The target is a RING-type E3 ubiquitin transferase from Brassica, possibly a single domain of the full protein. Enzymes of this class help attach ubiquitin to other proteins.

Target sequence: MYRFFFQVPDYLCCNITLEIFRDPVISPSGVTCERAAILEHINKVGKFDPITREKLDPSKLVPNLAIKEAVAAYLERHVWAYKVGS

The starting binder was an antibody Fv, made of heavy chain (HC) and light chain (LC) variable domains: VH: QVQLQESGPGLVKPSETLSLTCTVSGGSISSLLDFSGWIRQPPGKGLEWIGSINNSHFTYYNPSLKSRVTISVDTSKNQFSLKMNSMTAADTAVYYCARQDVKRRRNGFRRRRYNYDYWGQGTLVTVSS VL: QSALTQPPSVSGAPGQRVAISCTGSSANAGLGYPVHWYQQLPRTAPKLLIYGNNNRPSGVPDRFSGSQSGTSASLVITGLQPEDEADYFCQSRPDFRTTSVFGTGTKVTVL

Folding the sequences together gives this model.
């Protein structure tokens, strides 16, 4: 990661949407997705995990608070750097 | 071997809507996280990305085209499609469909590459009265 | 929308080395992500040549290589051959909201 350009690490981004997490949830497969994205997948594609293809119960999605905190910490550092021109 | 083929009209009148379909054969577009995309090339000019969609129906569009473009996918037919409204002579181009083939680790910690491994042959669309 | 900037043309004699640059058109645009390269022979579809900055797909000769340094990427062709005469495009992701942008394209001429 270079000082001269803004790049969000891939592990802070949802694999479905390619965007930084806002509301990360973890599935029983251990994969973290954006809540709205995995729910949209279930609605339009089917009730199965997009990685393992195993049956997926939406009620078993749980918040990934560790990733949410990591995103918050990342944004705090980079918003500061961006605002001061560093 | 995965193959892509564009189909649709080669001639579109100004102000009308272009509708193209890309058919995937020799495999399927059942990979849920890989993006399929539309790219165009005006005669003698470079490549312009139009937009992309994955099998979870998440779409991304070139901001300069977003207001008049719709991309959709039909996994039961192994197809994805492009609609582009309000066509003008500047939209005359060869239109390509393309697809990622990005392997992922089981736990999802694969760095995404965003490249297109497979391309259709392209179809010329001329906008003329 | 920002395009990746490439020289319009480069040329070389058979056996020589040519390099094609790929640079973001605005500060911090495009080159924080991996850069991919495509070869387009006359009247054909583009073909993936280099992915993830420096990886060759099966079937691509080792005289093609890629690199990235800072905000610029390069495609290098060593041992230039007549069949390398083609258009070459780079591609990357300019930011996390836009999944693709192509370079302006470079015609390689073999003298």
């Amino acid at each position: 990661m270079y000082r001269f350009f803004f790049q969000v690490p891939d592990y802070l981004c949802c694999n479905i949407t390619l965007e930084i997490f806002r509301d990360p949830v973890i599935s029983p497969s251990g994969v973290t997705c954006e809540r709205a994205a995995i729910l949209e997948h279930i609605n339009k594609v089917g009730k199965f995990d997009p990685i393992t293809r195993e049956k997926l119960d939406p009620s078993k999605l749980v918040p990934n608070l560790a990733i949410k905190e990591a995103v918050a910490a990342y944004l705090e550092r980079h918003v500061w750097a961006y605002k001061v021109g560093s | 071997q995965v193959q892509l083929q564009e189909s649709g009209p080669g001639l579109v009148k100004p102000s009308e809507t272009l509708s193209l379909t890309c058919t995937v054969s020799g495999g399927s577009i059942s990979s849920l996280l890989d993006f399929s995309g539309w790219i165009r090339q005006p005669p003698g000019k470079g490549l312009e990305w139009i937009g992309s969609i994955n099998n979870s129906h998440f779409t991304y569009y070139n901001p300069s085209l977003k207001s008049r473009v719709t991309i959709s996918v039909d996994t039961s037919k192994n197809q994805f499609s492009l609609k582009m409204n309000s066509m003008t002579a500047a939209d005359t181009a060869v239109y390509y469909c393309a697809r990622q083939d990005v392997k992922r680790r089981r736990n999802g910690f694969r760095r995404r590459r965003y490249n297109y491994d497979y391309w259709g042959q392209g179809t010329l669309v001329t906008v003329s009265s | 929308q920002s395009a990746l900037t490439q020289p319009p043309s480069v040329s070389g004699a058979p056996g020589q080395r040519v390099a094609i640059s790929c640079t973001g058109s605005s500060a911090n645009a495009g080159l924080g992500y991996p850069v991919h390269w495509y070869q387009q022979l006359p009247r054909t579809a583009p073909k993936l040549l280099i992915y993830g900055n420096n990886n060759r797909p099966s079937g691509v000769p080792d005289r093609f290589s890629g690199s990235q340094s800072g905000t610029s990427a390069s495609l290098v062709i060593t041992g230039l051959q007549p069949e390398d005469e083609a258009d070459y495009f780079c591609q990357s992701r300019p930011d996390f909201r836009t999944t693709s942008v192509f370079g302006t394209g470079t015609k390689v001429t073999v003298l």

The site centred on a target loop running from Asn15 to Leu18, which offered both hydrophobic side chains and exposed backbone. On one side, HC CDR-H1 and CDR-H2 reached the helix bearing His41 and Lys44 and the loop bearing Pro50 and Arg53. On the other, the LC met Gln7 and Val8. Residues are numbered sequentially along each chain, without an antibody numbering scheme, and those labelled HC or LC are the binder's, while the rest are the target's. All structures and binding effects described here were predicted by computation, and none was measured. Each trial mutated the best design so far, called the incumbent, and was compared with it.

Trial 1, LC Tyr33→His, scored level with the starting design. The tyrosine, in CDR-L1, had packed against Gln7, and histidine kept that contact while adding a hydrogen bond to it. The pose shifted, bringing LC Phe96 against Glu19 and taking HC Arg112 off Leu18. These gains and losses may have cancelled, and the tyrosine stayed.

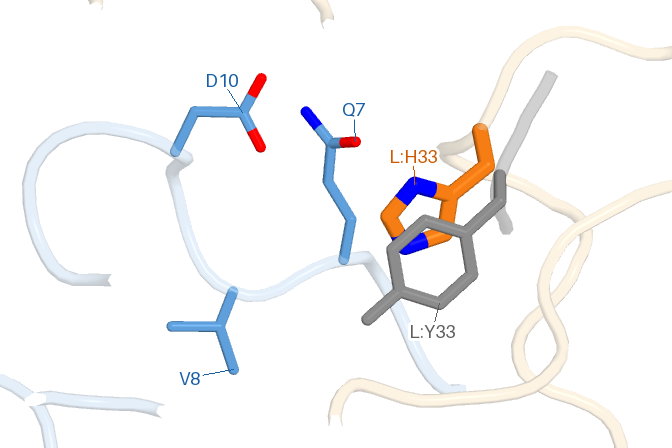
LC Tyr33→His near Gln7, Val8 and Asp10, with the old side chain in gray, the new one in orange and target residues in blue. Dashes in these pictures mark polar contacts in a single prediction; only those that persist from model to model count as bonds in the text.

In trial 2, HC His57→Asp, predicted affinity decreased. This CDR-H2 histidine had rested against Lys44. An aspartate might seem a natural partner for a lysine, but the variant could not be placed on the target with confidence. Perhaps the ring's flat surface suited the lysine's long hydrocarbon stem better than a short carboxylate did.

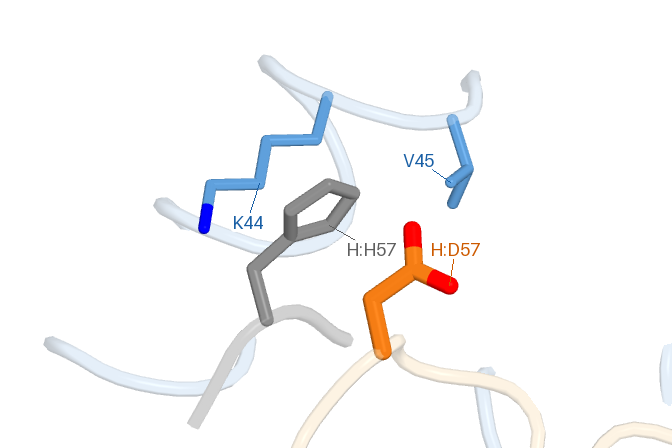
HC His57→Asp beside target Lys44 and Val45.

Trial 3 introduced HC Asn54→Trp, which underperformed in silico. The asparagine, also in CDR-H2, had formed a hydrogen bond to the backbone of Ile16. No reliable pose emerged with tryptophan, whose bulky ring may not have fitted where a small amide approached the target's main chain.

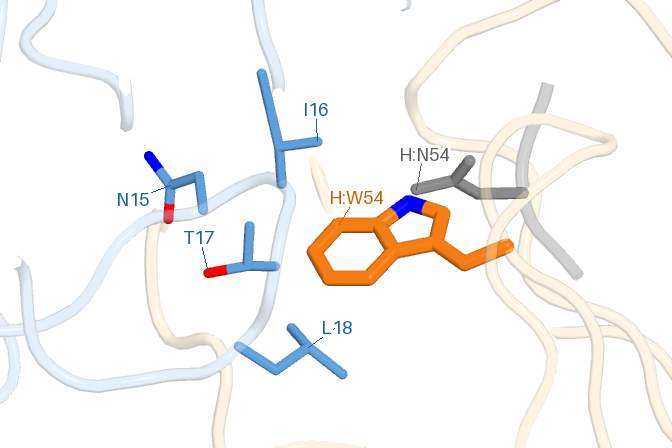
HC Asn54→Trp against the target loop from Asn15 to Leu18.

LC Gly32→Asp, in trial 4, was predicted to impair binding. The CDR-L1 glycine had only grazed Gln7, and the variant's placement was uncertain. A carboxylate is costly to shield from water without a partner, which is a possible explanation, though no dependable contacts were available to test it.

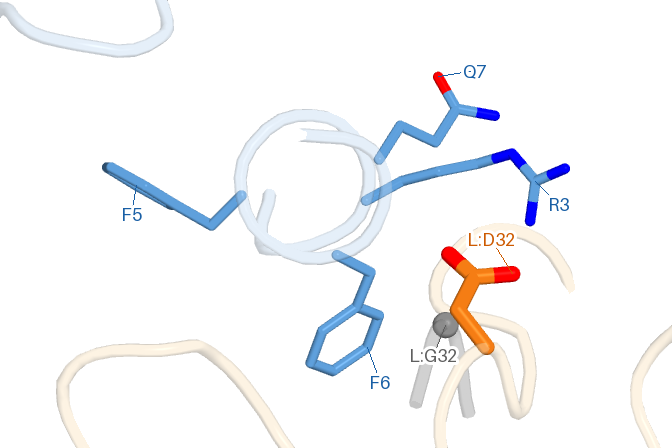
LC Gly32→Asp near target Arg3, Phe5, Phe6 and Gln7.

Trial 5, HC Asn54→Val, scored below the incumbent and gave no trustworthy pose. Valine is close to asparagine in size, but its side chain cannot hydrogen bond to the Ile16 backbone. Excess bulk was therefore unlikely to be the only way to upset this position.

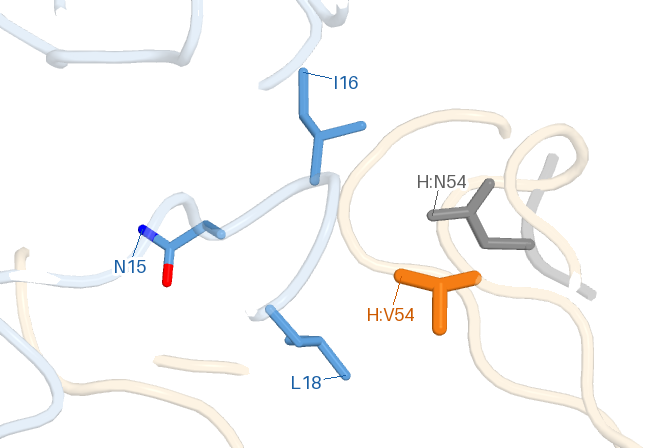
HC Asn54→Val, laid onto the earlier design's pose, with target Asn15, Ile16 and Leu18.

With LC Gly32→Ile in trial 6, predicted affinity was essentially unchanged. The model did not settle on a convincing pose, so nothing could be said about what replaced the glycine's faint contact with Gln7. The result hinted that charge, more than size, had counted against aspartate here. The glycine was retained.

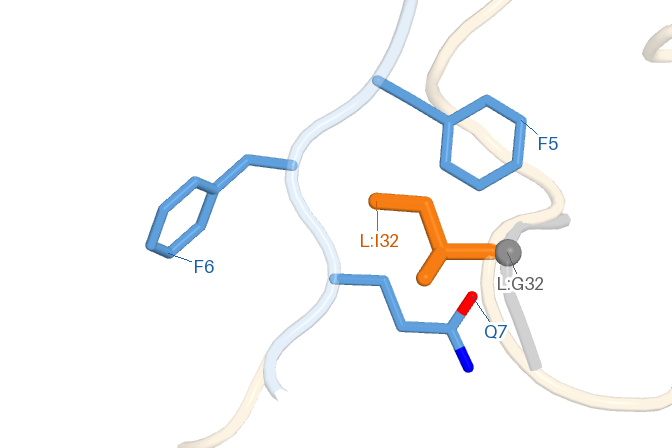
LC Gly32→Ile, laid onto the earlier design's pose, near target Phe5, Phe6 and Gln7.

Trial 7 tested HC Asn54→Glu, and the mutation was predicted to diminish binding. Again the complex could not be modelled with confidence. Glutamate is polar, but it is longer than asparagine, negatively charged and normally unable to donate a hydrogen bond. The link to Ile16 seemed to need the amide's particular reach and chemistry.

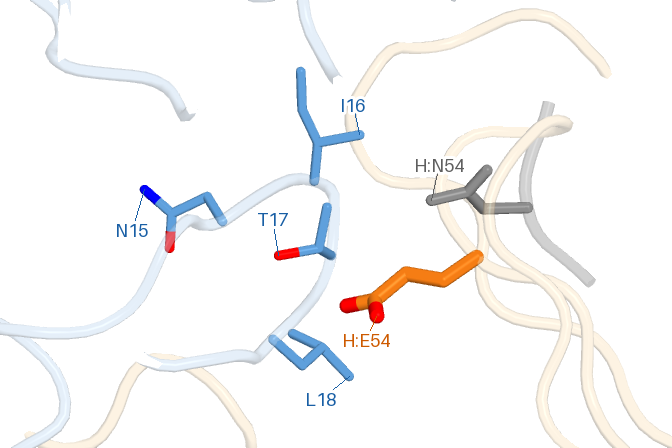
HC Asn54→Glu, laid onto the earlier design's pose, beside target residues Asn15 to Leu18.

In trial 8, LC Asp95→Asn outperformed the incumbent in silico and took its place. Neither residue at this CDR-L3 position made a lasting contact with the target. The new contacts appeared in CDR-H3, where HC Val102 packed on Leu18 and HC Arg111 on Gln7. Removing a negative charge while keeping nearly the same shape may have changed how the neighbouring loops sat, or eased the approach to acidic Asp10 and Glu19. The contacts did not establish a mechanism.

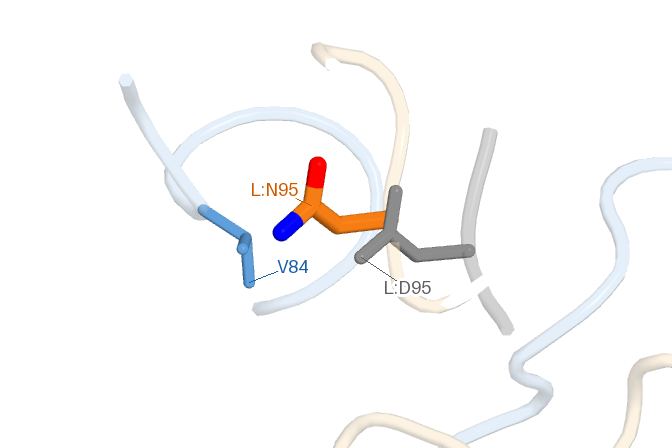
LC Asp95→Asn, shown with target Val84.

Trial 9, LC Tyr33→Ile, scored below the new incumbent. Isoleucine lost the tyrosine's packing on Gln7 and found no stable replacement. As the pose moved, HC Arg112 reached Cys13 and HC Tyr114 hydrogen bonded to the Leu18 backbone. However, LC Arg93 lost its own bond to that backbone, and HC Val102 left the Leu18 side chain. Since histidine had been tolerated, a flat ring appeared to suit Gln7 better than a branched aliphatic group.

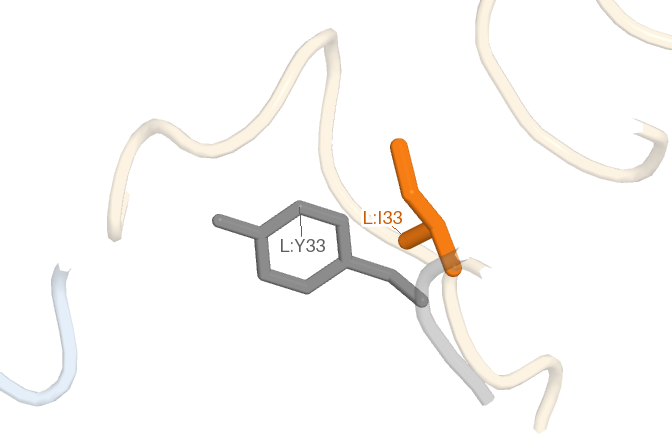
LC Tyr33→Ile, with the old binder laid onto the new pose and no target residue near enough to draw.

HC Tyr60→Phe, in trial 10, made no appreciable difference to predicted binding. In the incumbent, this CDR-H2 tyrosine packed on Thr17 and Glu19 and hydrogen bonded to both the Thr17 backbone and Glu19. Lacking the hydroxyl, phenylalanine lost those bonds and packed on Thr17 and Leu18.

The pose also shifted. LC Arg97 formed a salt bridge with Glu19 and HC Phe58 met Ile16, while HC Leu32, HC Leu33 and HC His57 came away from Phe48, Ile16 and Lys44, respectively. The exchange was apparently even, and the incumbent stood.

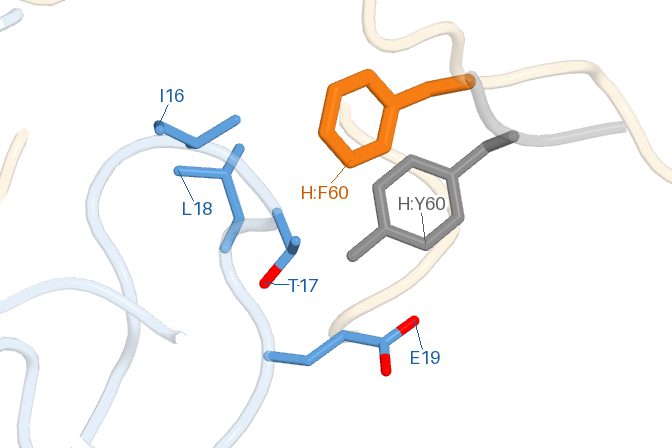
HC Tyr60→Phe beside target Ile16, Thr17, Leu18 and Glu19.

In trial 11, HC Tyr60→His, predicted affinity increased sharply, and the variant became the incumbent. Histidine kept the hydrogen bond to the Thr17 backbone and packed on Leu18, giving up the tyrosine's other contacts with Thr17 and Glu19. Elsewhere, LC Phe96 gained packing on Ile20. Tyrosine had supplied the backbone bond and phenylalanine the Leu18 contact, but the smaller, polar imidazole ring supplied both. That combination plausibly explained its advantage.

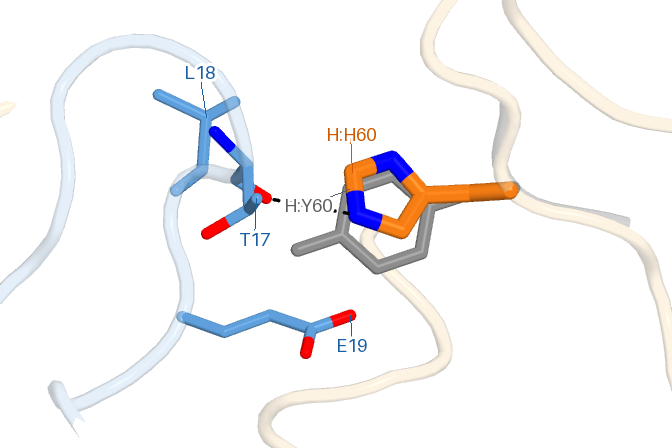
HC Tyr60→His with target Thr17, Leu18 and Glu19.

Trial 12, HC Phe58→Ile, scored far below the incumbent. The CDR-H2 phenylalanine had lain against Thr17 and Glu19, whereas isoleucine packed on Ile16, Thr17 and Ala37. Although the new side chain still found partners, nearby HC His60 lost its contact with Leu18. The broad aromatic ring may have helped seat this part of the antibody in a way that hydrophobicity alone could not.

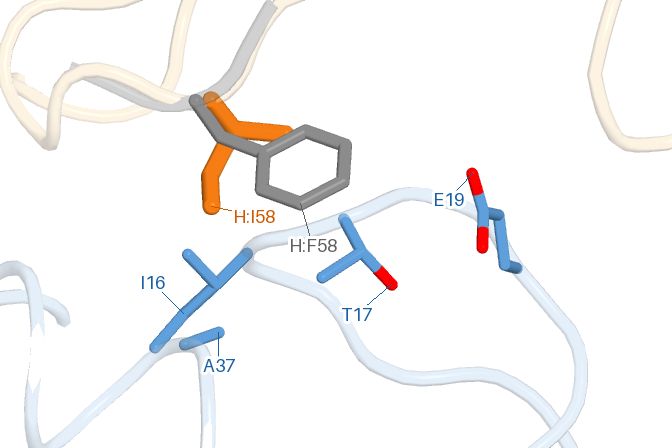
HC Phe58→Ile among target Ile16, Thr17, Glu19 and Ala37.

Trial 13 brought in HC Tyr114→Leu, which was predicted to impair binding. Leucine packed on Leu18, as the CDR-H3 tyrosine had, but the pose shifted and LC Thr98 came against Glu19. These contacts did not account for the decline, although a leucine offers less surface than an aromatic ring.

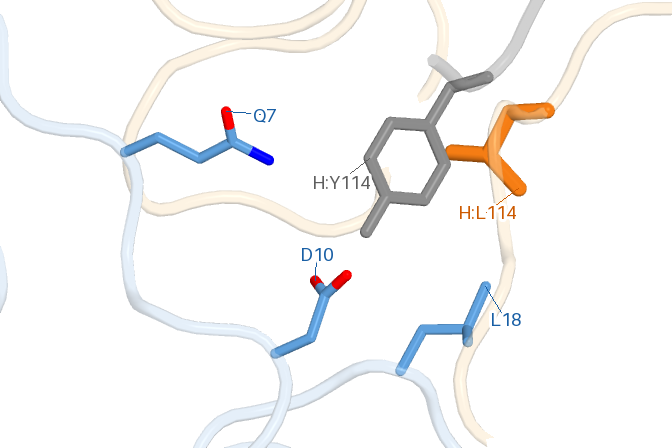
HC Tyr114→Leu near target Gln7, Asp10 and Leu18.

HC Tyr114→Val underperformed in silico in trial 14. The shorter valine scarcely reached Leu18, and HC His60 also lost its packing on that residue. Together with the leucine result, this suggested that a large ring at HC position 114 helped keep the binder closely fitted around Leu18.

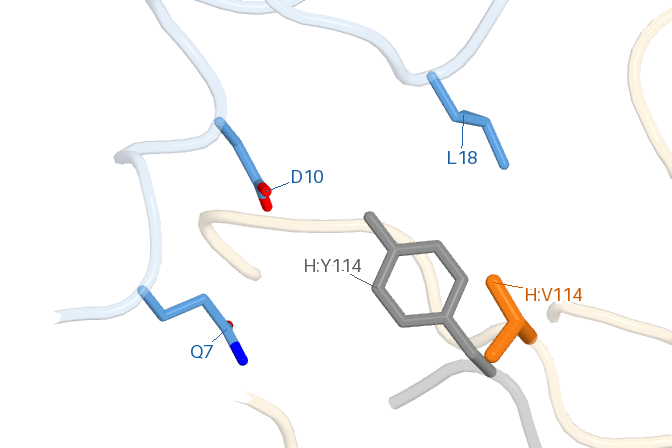
HC Tyr114→Val near target Gln7, Asp10 and Leu18.

With HC Asn54→Pro in trial 15, predicted affinity decreased steeply, and no dependable pose was found. Proline could not reproduce the asparagine's hydrogen bond to the Ile16 backbone. Its ring also restricts the main chain, so it may have distorted CDR-H2 and displaced neighbouring contact residues.

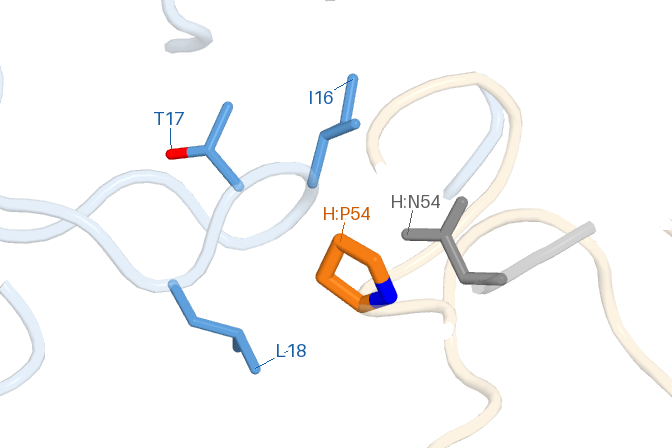
HC Asn54→Pro, laid onto the earlier design's pose, beside target Ile16, Thr17 and Leu18.

Trial 16, LC Gly32→His, scored on a par with the incumbent. Glycine had only brushed Phe5, Phe6 and Gln7. Histidine packed on Tyr2, Phe5 and Trp80, and its main chain hydrogen bonded to that of Gln7. These additions brought no predicted benefit, possibly because holding the target's N-terminal segment in place carried a cost of its own. The mutation was not kept.

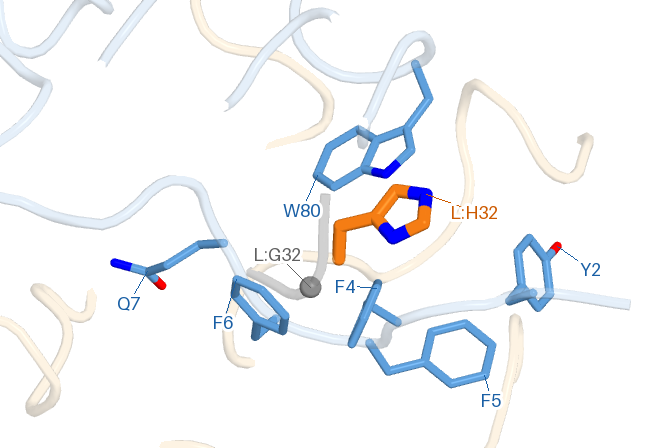
LC Gly32→His among target Tyr2, Phe4, Phe5, Phe6, Gln7 and Trp80.

In trial 17, HC Asn55→Tyr was predicted to boost binding and was adopted. The CDR-H2 asparagine had made only glancing contact with Val45. Tyrosine packed on His41, Val45 and Pro50 and hydrogen bonded to Arg53 and the Pro50 backbone. HC Phe58 gained contact with Ile16, while HC Leu32 lost Phe48 and Pro50. The ring seemed to fill an underused space between the target's helix and loop, with its hydroxyl reaching polar partners, and this apparently outweighed the lost leucine packing.

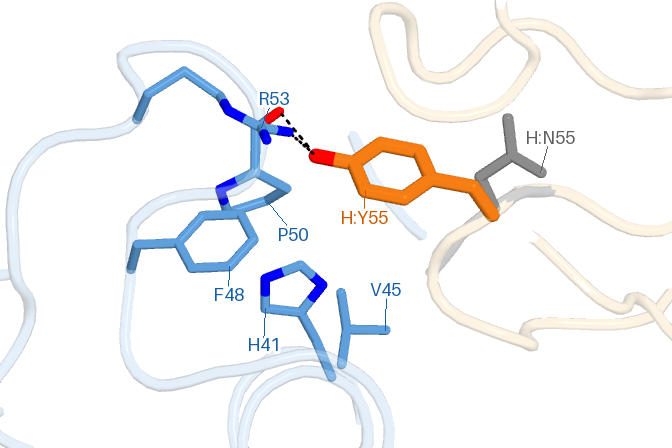
HC Asn55→Tyr with target His41, Val45, Phe48, Pro50 and Arg53.

The best design overall carried LC Asp95→Asn + HC Tyr60→His + HC Asn55→Tyr. It scored far above the starting design, and its interface was predicted with confidence.

Final sequences: VH: QVQLQESGPGLVKPSETLSLTCTVSGGSISSLLDFSGWIRQPPGKGLEWIGSINYSHFTHYNPSLKSRVTISVDTSKNQFSLKMNSMTAADTAVYYCARQDVKRRRNGFRRRRYNYDYWGQGTLVTVSS VL: QSALTQPPSVSGAPGQRVAISCTGSSANAGLGYPVHWYQQLPRTAPKLLIYGNNNRPSGVPDRFSGSQSGTSASLVITGLQPEDEADYFCQSRPNFRTTSVFGTGTKVTVL

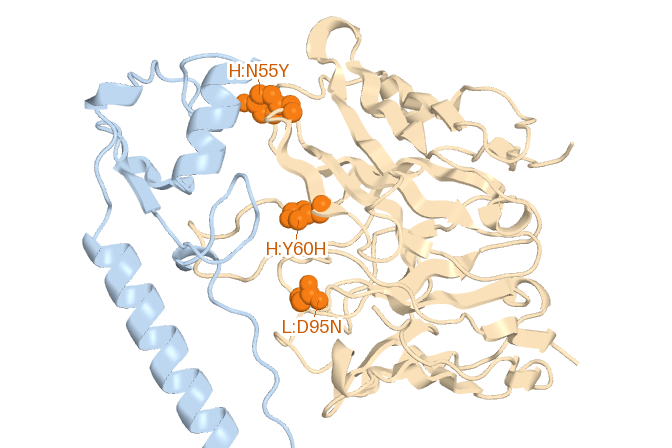
The whole final complex, with the target in pale blue, the binder in pale orange and the side chains that differ from the start as orange spheres.

The predictions favored a binder that gripped the Ile16 to Glu19 loop through both its backbone and its side chains. In the final model, HC Asn54, HC His60 and LC Arg93 hydrogen bonded to the backbone of Ile16, Thr17 and Leu18, respectively, and HC His60 also bonded to Glu19. HC Phe35, HC Val102 and HC Tyr114 helped enclose Leu18, while HC Phe58 covered Ile16 and Thr17. At the edges, HC Arg112 and LC Arg97 formed salt bridges with Asp10 and Glu19, though neither arginine was tested by mutation.

The preferred side chains were a small amide at HC position 54, a compact polar ring at HC 60, a tyrosine reaching Pro50 and Arg53 at HC 55, and aromatic rings at HC 58, HC 114 and LC 33. The predictions argued against replacing HC Asn54, exchanging those rings for aliphatic groups, or having aspartate at HC 57, LC 32 or LC 95. Extra contacts with the target's N-terminal segment were not enough by themselves to raise predicted affinity.